# Fitting a minibinder to F-type ATPase subunit delta

The target was F-type ATPase subunit delta from a Candidatus Magasanikbacteria bacterium, possibly a single domain of it: MPKLIPQQMGKILYLLTRDCQKKDLDKAIAVFLNLVVTQQMKAKIPYIVHAFMQYAQKAEGVIPASVTTTFPLSEKQKKELAKTFSFDEGMSKEVVDPSILGGVIVAFEGKRIDASFRSALNRMAHQL

The starting design was a minibinder of 63 residues: PSDEEMTPEEKEAYLRRALRRAMAAAEAGDESIPDEEIAEFLRRVLLKIREPGGHAALRRLFQ

In silico complex, binder last:
Amino acid sequence: MPKLIPQQMGKILYLLTRDCQKKDLDKAIAVFLNLVVTQQMKAKIPYIVHAFMQYAQKAEGVIPASVTTTFPLSEKQKKELAKTFSFDEGMSKEVVDPSILGGVIVAFEGKRIDASFRSALNRMAHQL
Amino acid sequence: PSDEEMTPEEKEAYLRRALRRAMAAAEAGDESIPDEEIAEFLRRVLLKIREPGGHAALRRLFQ
Repeated sequence: MPKLIPQQMGKILYLLTRDCQKKDLDKAIAVFLNLVVTQQMKAKIPYIVHAFMQYAQKAEGVIPASVTTTFPLSEKQKKELAKTFSFDEGMSKEVVDPSILGGVIVAFEGKRIDASFRSALNRMAHQL
Repeated sequence: PSDEEMTPEEKEAYLRRALRRAMAAAEAGDESIPDEEIAEFLRRVLLKIREPGGHAALRRLFQ
């Protein structure tokens, strides 16, 4: 039987579980664990999970969020923004741009939420 | 059953401890870890990655 490597095992774990409902995860895990035991890779689980995480990030198109602010954010503020907008904090890229005149612009997963004061002023100017 | 009632901090602490146990087993080449323990660890990883911020939280555990 061909020997698999942790990267291949991580991909298999992702493909087995990608479309599973929460209630079906245990069945998929049982199938995967049987493979792990057959490959004698129980001691490789941390490496397999790491490979799974990298593959899942790439496959799901988890794109770093872009958070544009007038001033640098604290780590607490970044955590609160990620929770509020439901994006991955560690995937965020902070952009400091004083020209937005305050507020925040959040762009992730093809969405853009522009709550900057510059955008509000531009909307008011167009009404003149 | 208790993971439905855990706070996010308690879930992260469980994952950190489980990862440390798994890393210790990996360093020792220990294949004797109970299947049920590995299954529960995998289950919690799979549930965590589906949560908002889950990818980042898991990546921090491996640093």

The site was mostly helical, with a hydrophobic face formed by target L25, I29, F32, L33, I45, V49, F52 and M53. Binder helix 2 lay along it, helix 1 met target P46 and Y47, and the loop between these helices ran past target K42. Helix 3 reached from target V49 to M91.

All structures and effects described here came from computation, not from experiment. Each candidate carried mutations in the binder and was compared with the parent sequence, the best design up to that point.

## The K42 loop and the hydrophobic face

E31R+I38F was predicted to weaken binding greatly. Binder E31 had rested against target Q40 and K42 and formed hydrogen bonds with K42 and A43, while I38 had packed against target L33, K42 and I45. Arginine may have been repelled by the lysine, or phenylalanine may have been too bulky. The candidate had no reliable pose in which to check either idea.

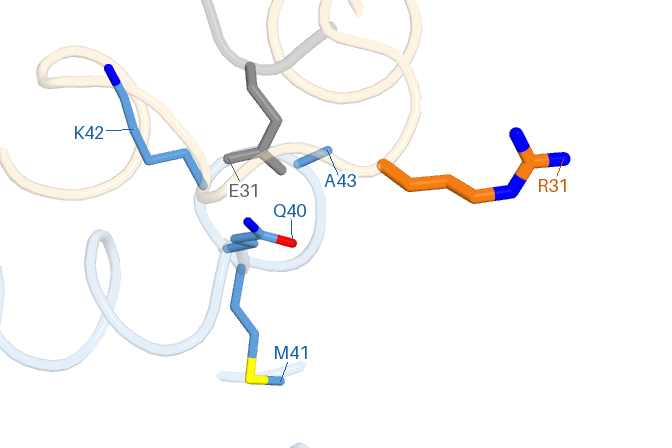
E31R near target Q40, K42 and A43, overlaid on the parent's pose, with the old side chain gray, the new one orange and target residues blue. In every panel, a dashed line is a polar contact in that particular model; the description keeps to bonds found in a majority of the models.

E31R+L42V also came out far behind in the prediction. Binder L42 had lain against target I29 and F32, which the shorter valine might have struggled to reach. Again the placement was uncertain. The shared arginine was a suspect, but it was never tested alone.

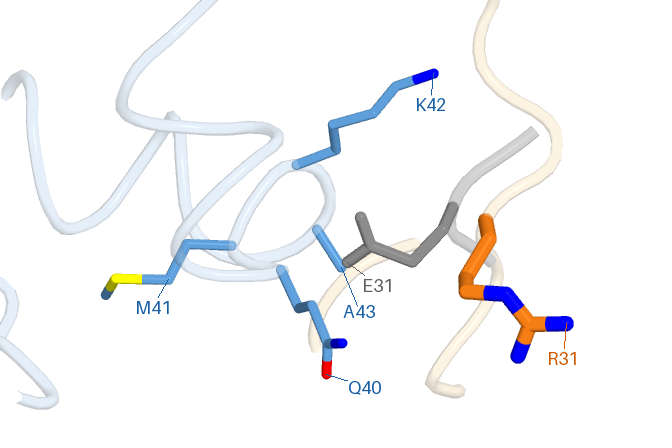
E31R beside target Q40, M41, K42 and A43.

For E31T+F62V, the predicted effect was strongly negative. Binder T31 only grazed target K42 and A43, without the glutamate's hydrogen bonds. F62 had covered target V49, H50 and M53, whereas valine reached only M53. Binder F41 gained contact with target V49, apparently too little to compensate.

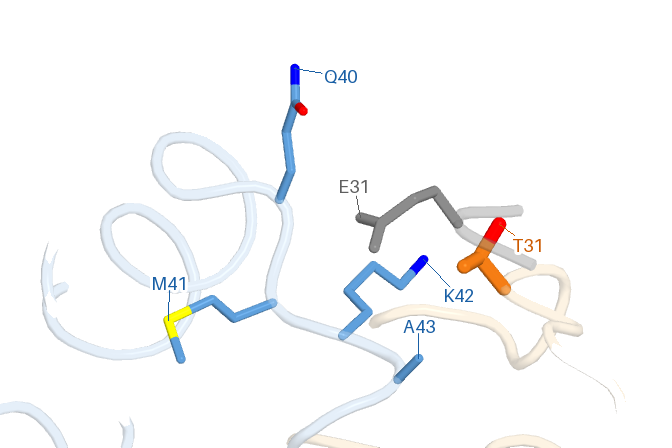
E31T with target Q40 through A43.

## Helix 3 and the length of helix 2

G54S+A56E was predicted to bind much worse. Neither glycine nor serine at binder position 54 made steady contact. Binder A56 had touched target G90, but glutamate did not, and neighboring H55 lost its packing against target A56 and V62. The larger side chains may have shifted this end of helix 3.

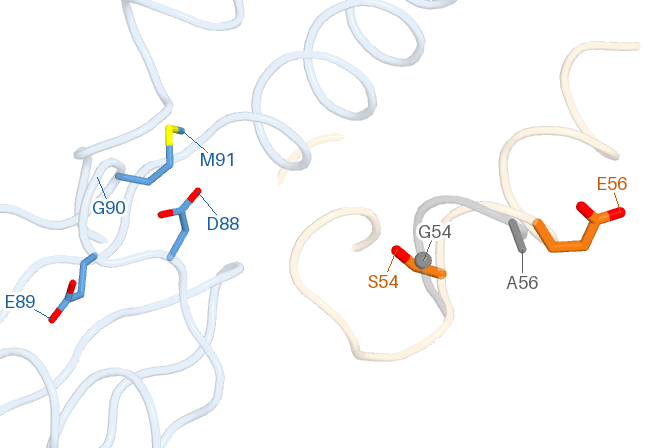
G54S+A56E near target D88, E89, G90 and M91.

L46R+H55W was predicted to be very damaging. Binder L46 had nestled among target T17, L25, I29 and F52, a largely nonpolar setting where burying a charge would be costly. H55 had packed on target A56, Q57 and V62 and hydrogen-bonded to E60, an arrangement that tryptophan might not fit. No dependable pose emerged.

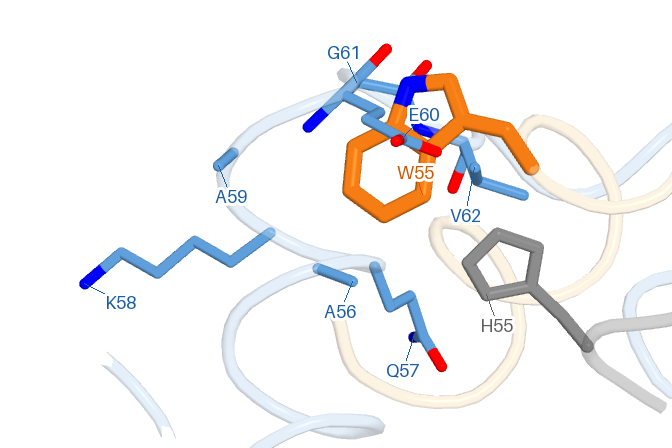
H55W overlaid on the parent's pose near target A56, Q57, E60 and V62.

With A39I+R50Y, predicted binding fell sharply. Binder A39 had only brushed target I29 and L33. R50 had lain against target L25 and hydrogen-bonded to the backbone of T17 and C20. Arginine can donate to several backbone carbonyls at once, which tyrosine cannot, though the uncertain structure left this explanation unconfirmed.

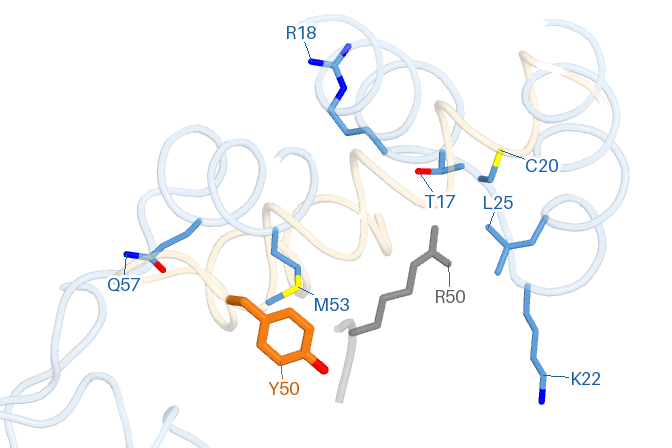
R50Y overlaid on the parent's pose near target T17, C20 and L25.

I38M+A56T came out behind in the prediction. Methionine kept the isoleucine's partners, target L33, K42 and I45, but threonine lost target G90. Elsewhere, binder E31 traded packing on target Q40 for A43, and binder L42 picked up target L33. Binder D35 lost that same L33, and V45 lost target F52. The interface seemed to have settled a little differently, and the parent sequence stayed.

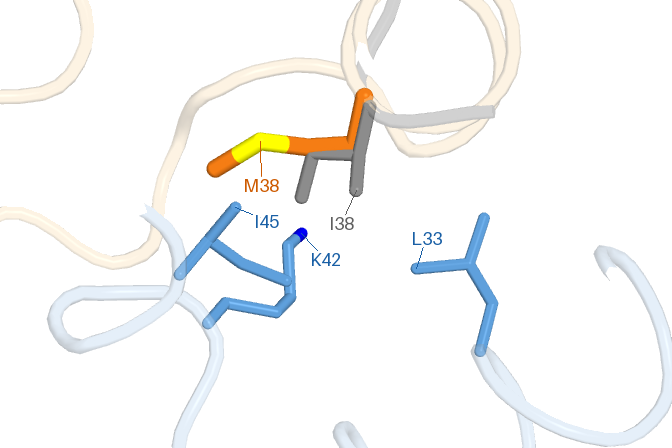
I38M among target L33, K42 and I45.

## Helix 1 and the rim

P1M+M23L was predicted to strengthen binding. Binder position 1 had no steady contact in either form, and L23 packed against target P46 as methionine had. Leucine is less flexible and may have suited the proline ring better, but the contacts did not explain the gain or show which mutation supplied it. This candidate became the parent sequence.

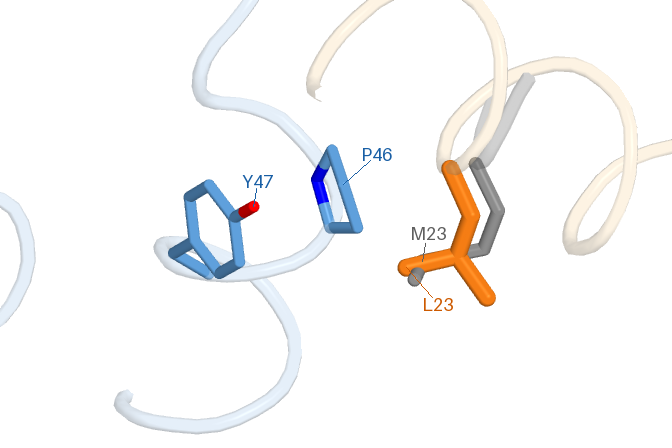
M23L beside target P46 and Y47.

E31D+E36D was predicted to be advantageous. Binder D31 retained the backbone hydrogen bond to target K42 but gave up the glutamate's other contacts, while position 36 stayed clear of the target. The contacts therefore offered no reason for the gain. Unlike arginine and threonine, however, aspartate preserved a negative charge near the lysine, which may have mattered. Both mutations joined the parent sequence.

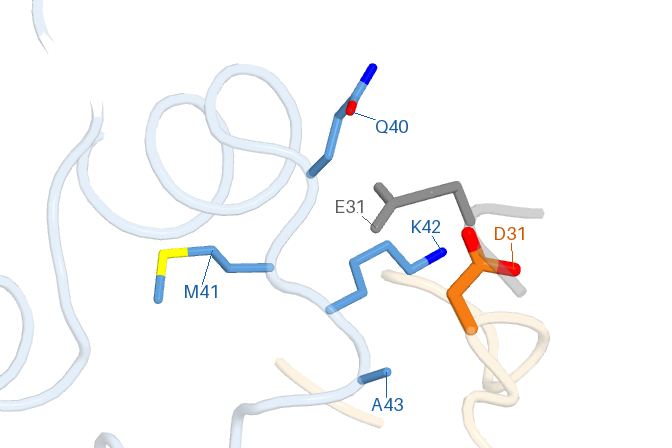
E31D next to target Q40, K42 and A43.

P8D+A28R left predicted binding about the same. Both positions lay in binder helix 1 and made no lasting contact before or after, so the new charges probably faced solvent. The mutations were not kept.

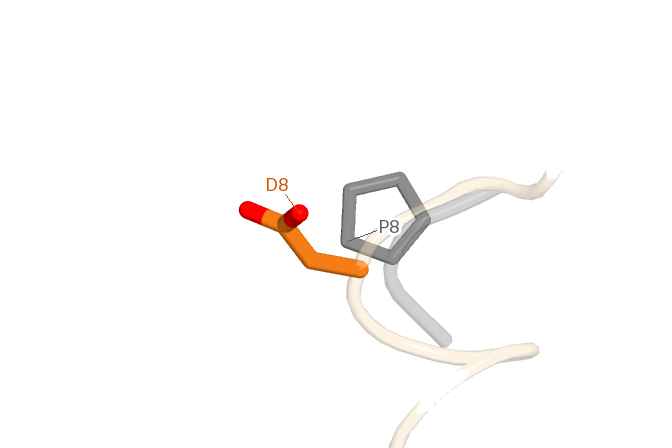
P8D, with no target residue close enough to be drawn.

## Helix 2 and its neighbors

The predicted effect of V45K+R50K was severely negative, and the pose was unreliable. Binder V45 had packed against target V49 and F52, an unwelcoming place for a charged amine. At position 50, lysine kept the charge but lacked the broad guanidinium group that could bridge the backbone of target T17 and C20. Either mutation could have been responsible.

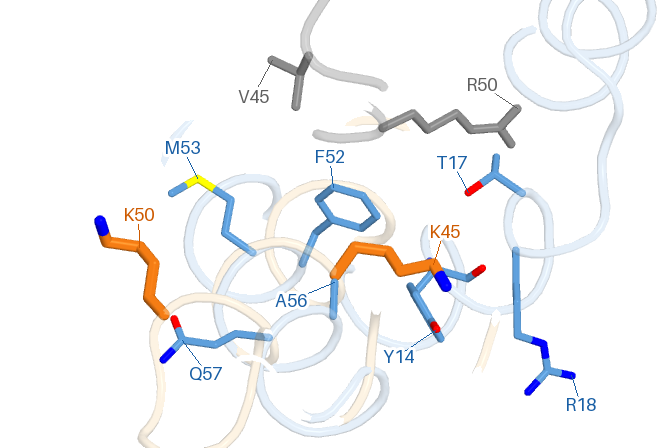
V45K+R50K overlaid on the parent's pose near target T17, R18, F52 and M53.

D35F+A39G was predicted to bind far worse. Binder D35 had touched target L33 and formed a salt bridge with K42, which phenylalanine could not replace. Glycine at position 39 may also have loosened helix 2. The complex could not be modelled with confidence.

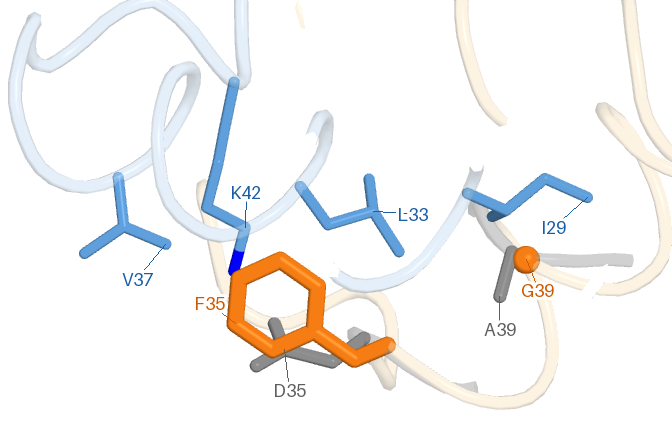
D35F+A39G near target I29, L33, V37 and K42.

I38P+R50V fell well behind in the prediction. Proline, lacking a backbone NH, probably distorted helix 2 where it met target L33 and I45. Valine had no side-chain donor for the backbone of target T17 and C20. Here too, no trustworthy pose was found.

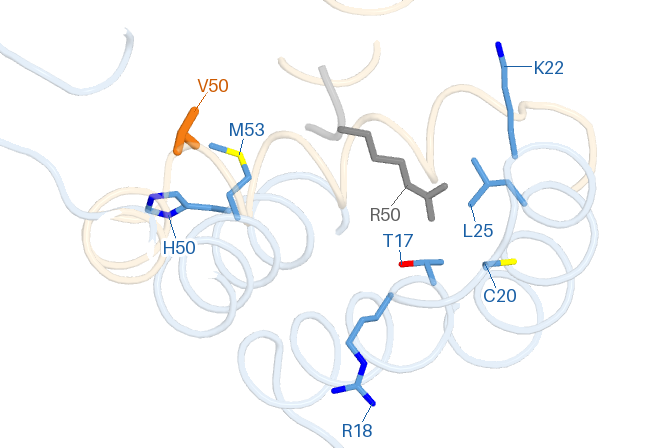
R50V overlaid on the parent's pose near target T17, C20 and L25.

For G29S+R50A, the prediction was much weaker binding. Binder G29 sat in the loop and only skimmed target A43, and serine might have restricted the turn. Alanine removed the arginine's hydrogen-bonding group and most of its reach toward target L25. The candidate's placement was uncertain.

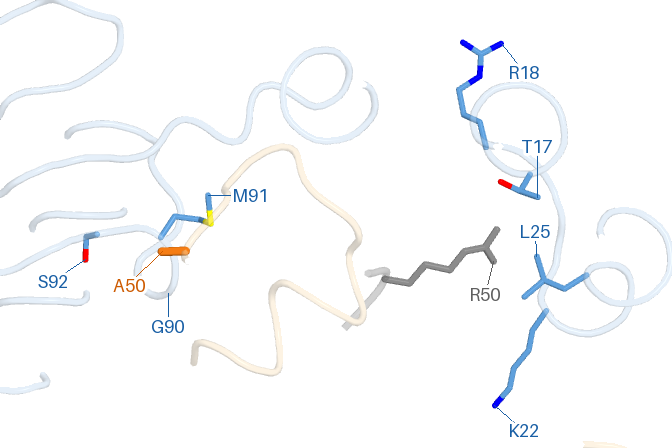
R50A overlaid on the parent's pose near target T17, R18, K22 and L25.

A22L+L23M was predicted to be tolerated, with no clear change. Both binder positions still packed against target P46, so this edge seemed to accept different nonpolar side chains. Because the return to methionine came with a second mutation, it did not reveal what L23 alone was worth. The parent sequence was retained.

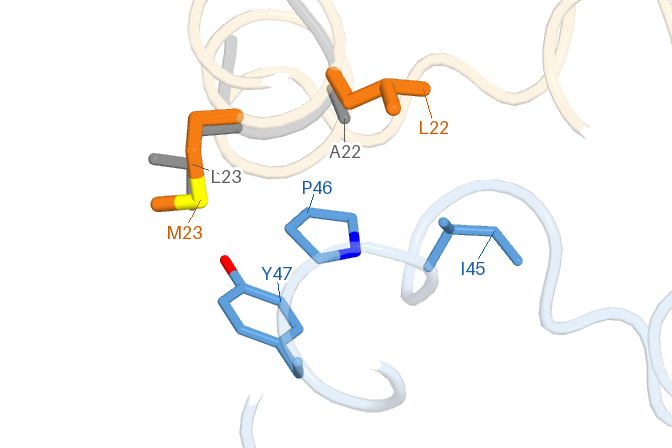
A22L+L23M beside target I45, P46 and Y47.

A22V+R50D was predicted to weaken binding markedly. Binder V22 kept target P46 and added I45, and binder I49 gained target M53. However, D50 made no steady contact, and binder L47 lost target K22. Aspartate is short and cannot donate to backbone carbonyls when charged, so losing the arginine's hydrogen bonds probably outweighed the extra packing.

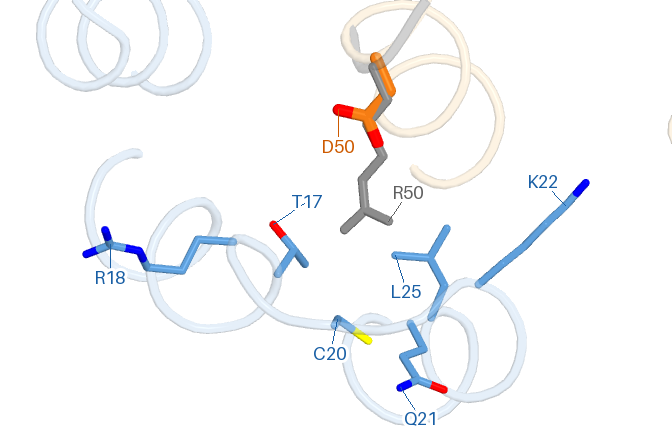
R50D near target T17, C20, K22 and L25.

L42W+L46F was predicted to be highly damaging. Together the binder's leucines had covered target T17, L25, I29, F32 and F52. The aromatic replacements were still hydrophobic but probably too large for this surface, and they gave no reliable pose.

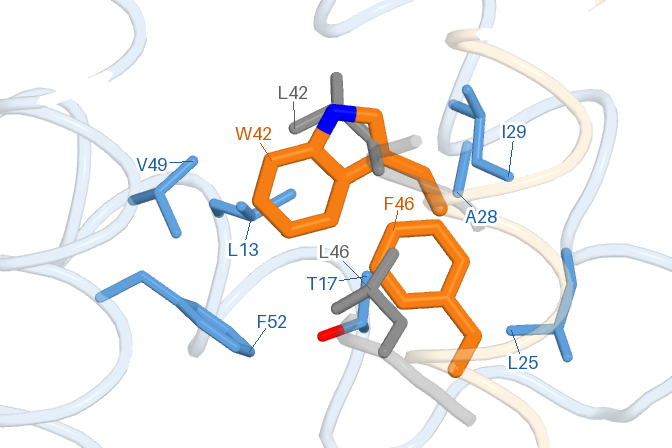
L42W+L46F near target L13, T17, L25, I29 and F52.

## What the target asks of a binder

The best design carried P1M+M23L+E31D+E36D and was predicted to bind far better than the start, with a confidently modelled interface: MSDEEMTPEEKEAYLRRALRRALAAAEAGDDSIPDDEIAEFLRRVLLKIREPGGHAALRRLFQ

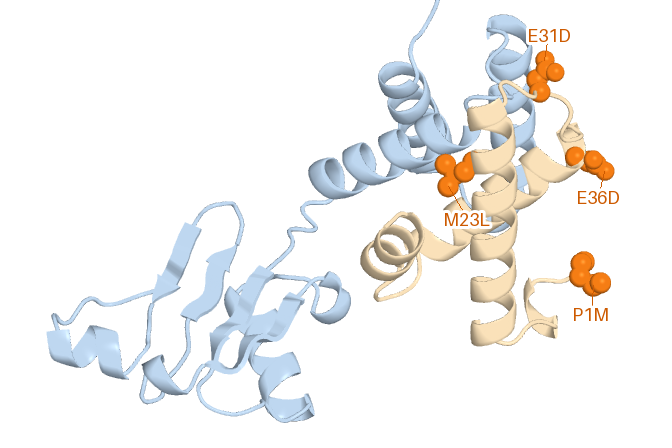
The final complex, with the target pale blue, the binder pale orange and the side chains that differ from the start as orange spheres.

Mutations always came in pairs, so preferences at single positions remain inferences. The predictions favored an aliphatic core on binder helix 2, with I38, L42, V45 and L46 fitted to the target's hydrophobic face. F41 and I49 extended that core, and aromatic F62 covered target V49, H50 and M53.

Polar contacts flanked the core. The predictions favored binder R50 for the backbone of target T17 and C20, since every candidate that replaced it fared much worse. They also favored acidic side chains at binder positions 31 and 35 near target K42, and on helix 3, H55 beside target E60 with a small alanine next to it. Binder positions 22 and 23 accepted varied nonpolar residues against target P46.

The changes to avoid, as far as the predictions showed, were charges or bulky rings in the helix 2 core, proline or glycine within that helix, and a positive charge beside target K42. The predicted gains came from modest changes at the rim and away from the interface, with the core left intact.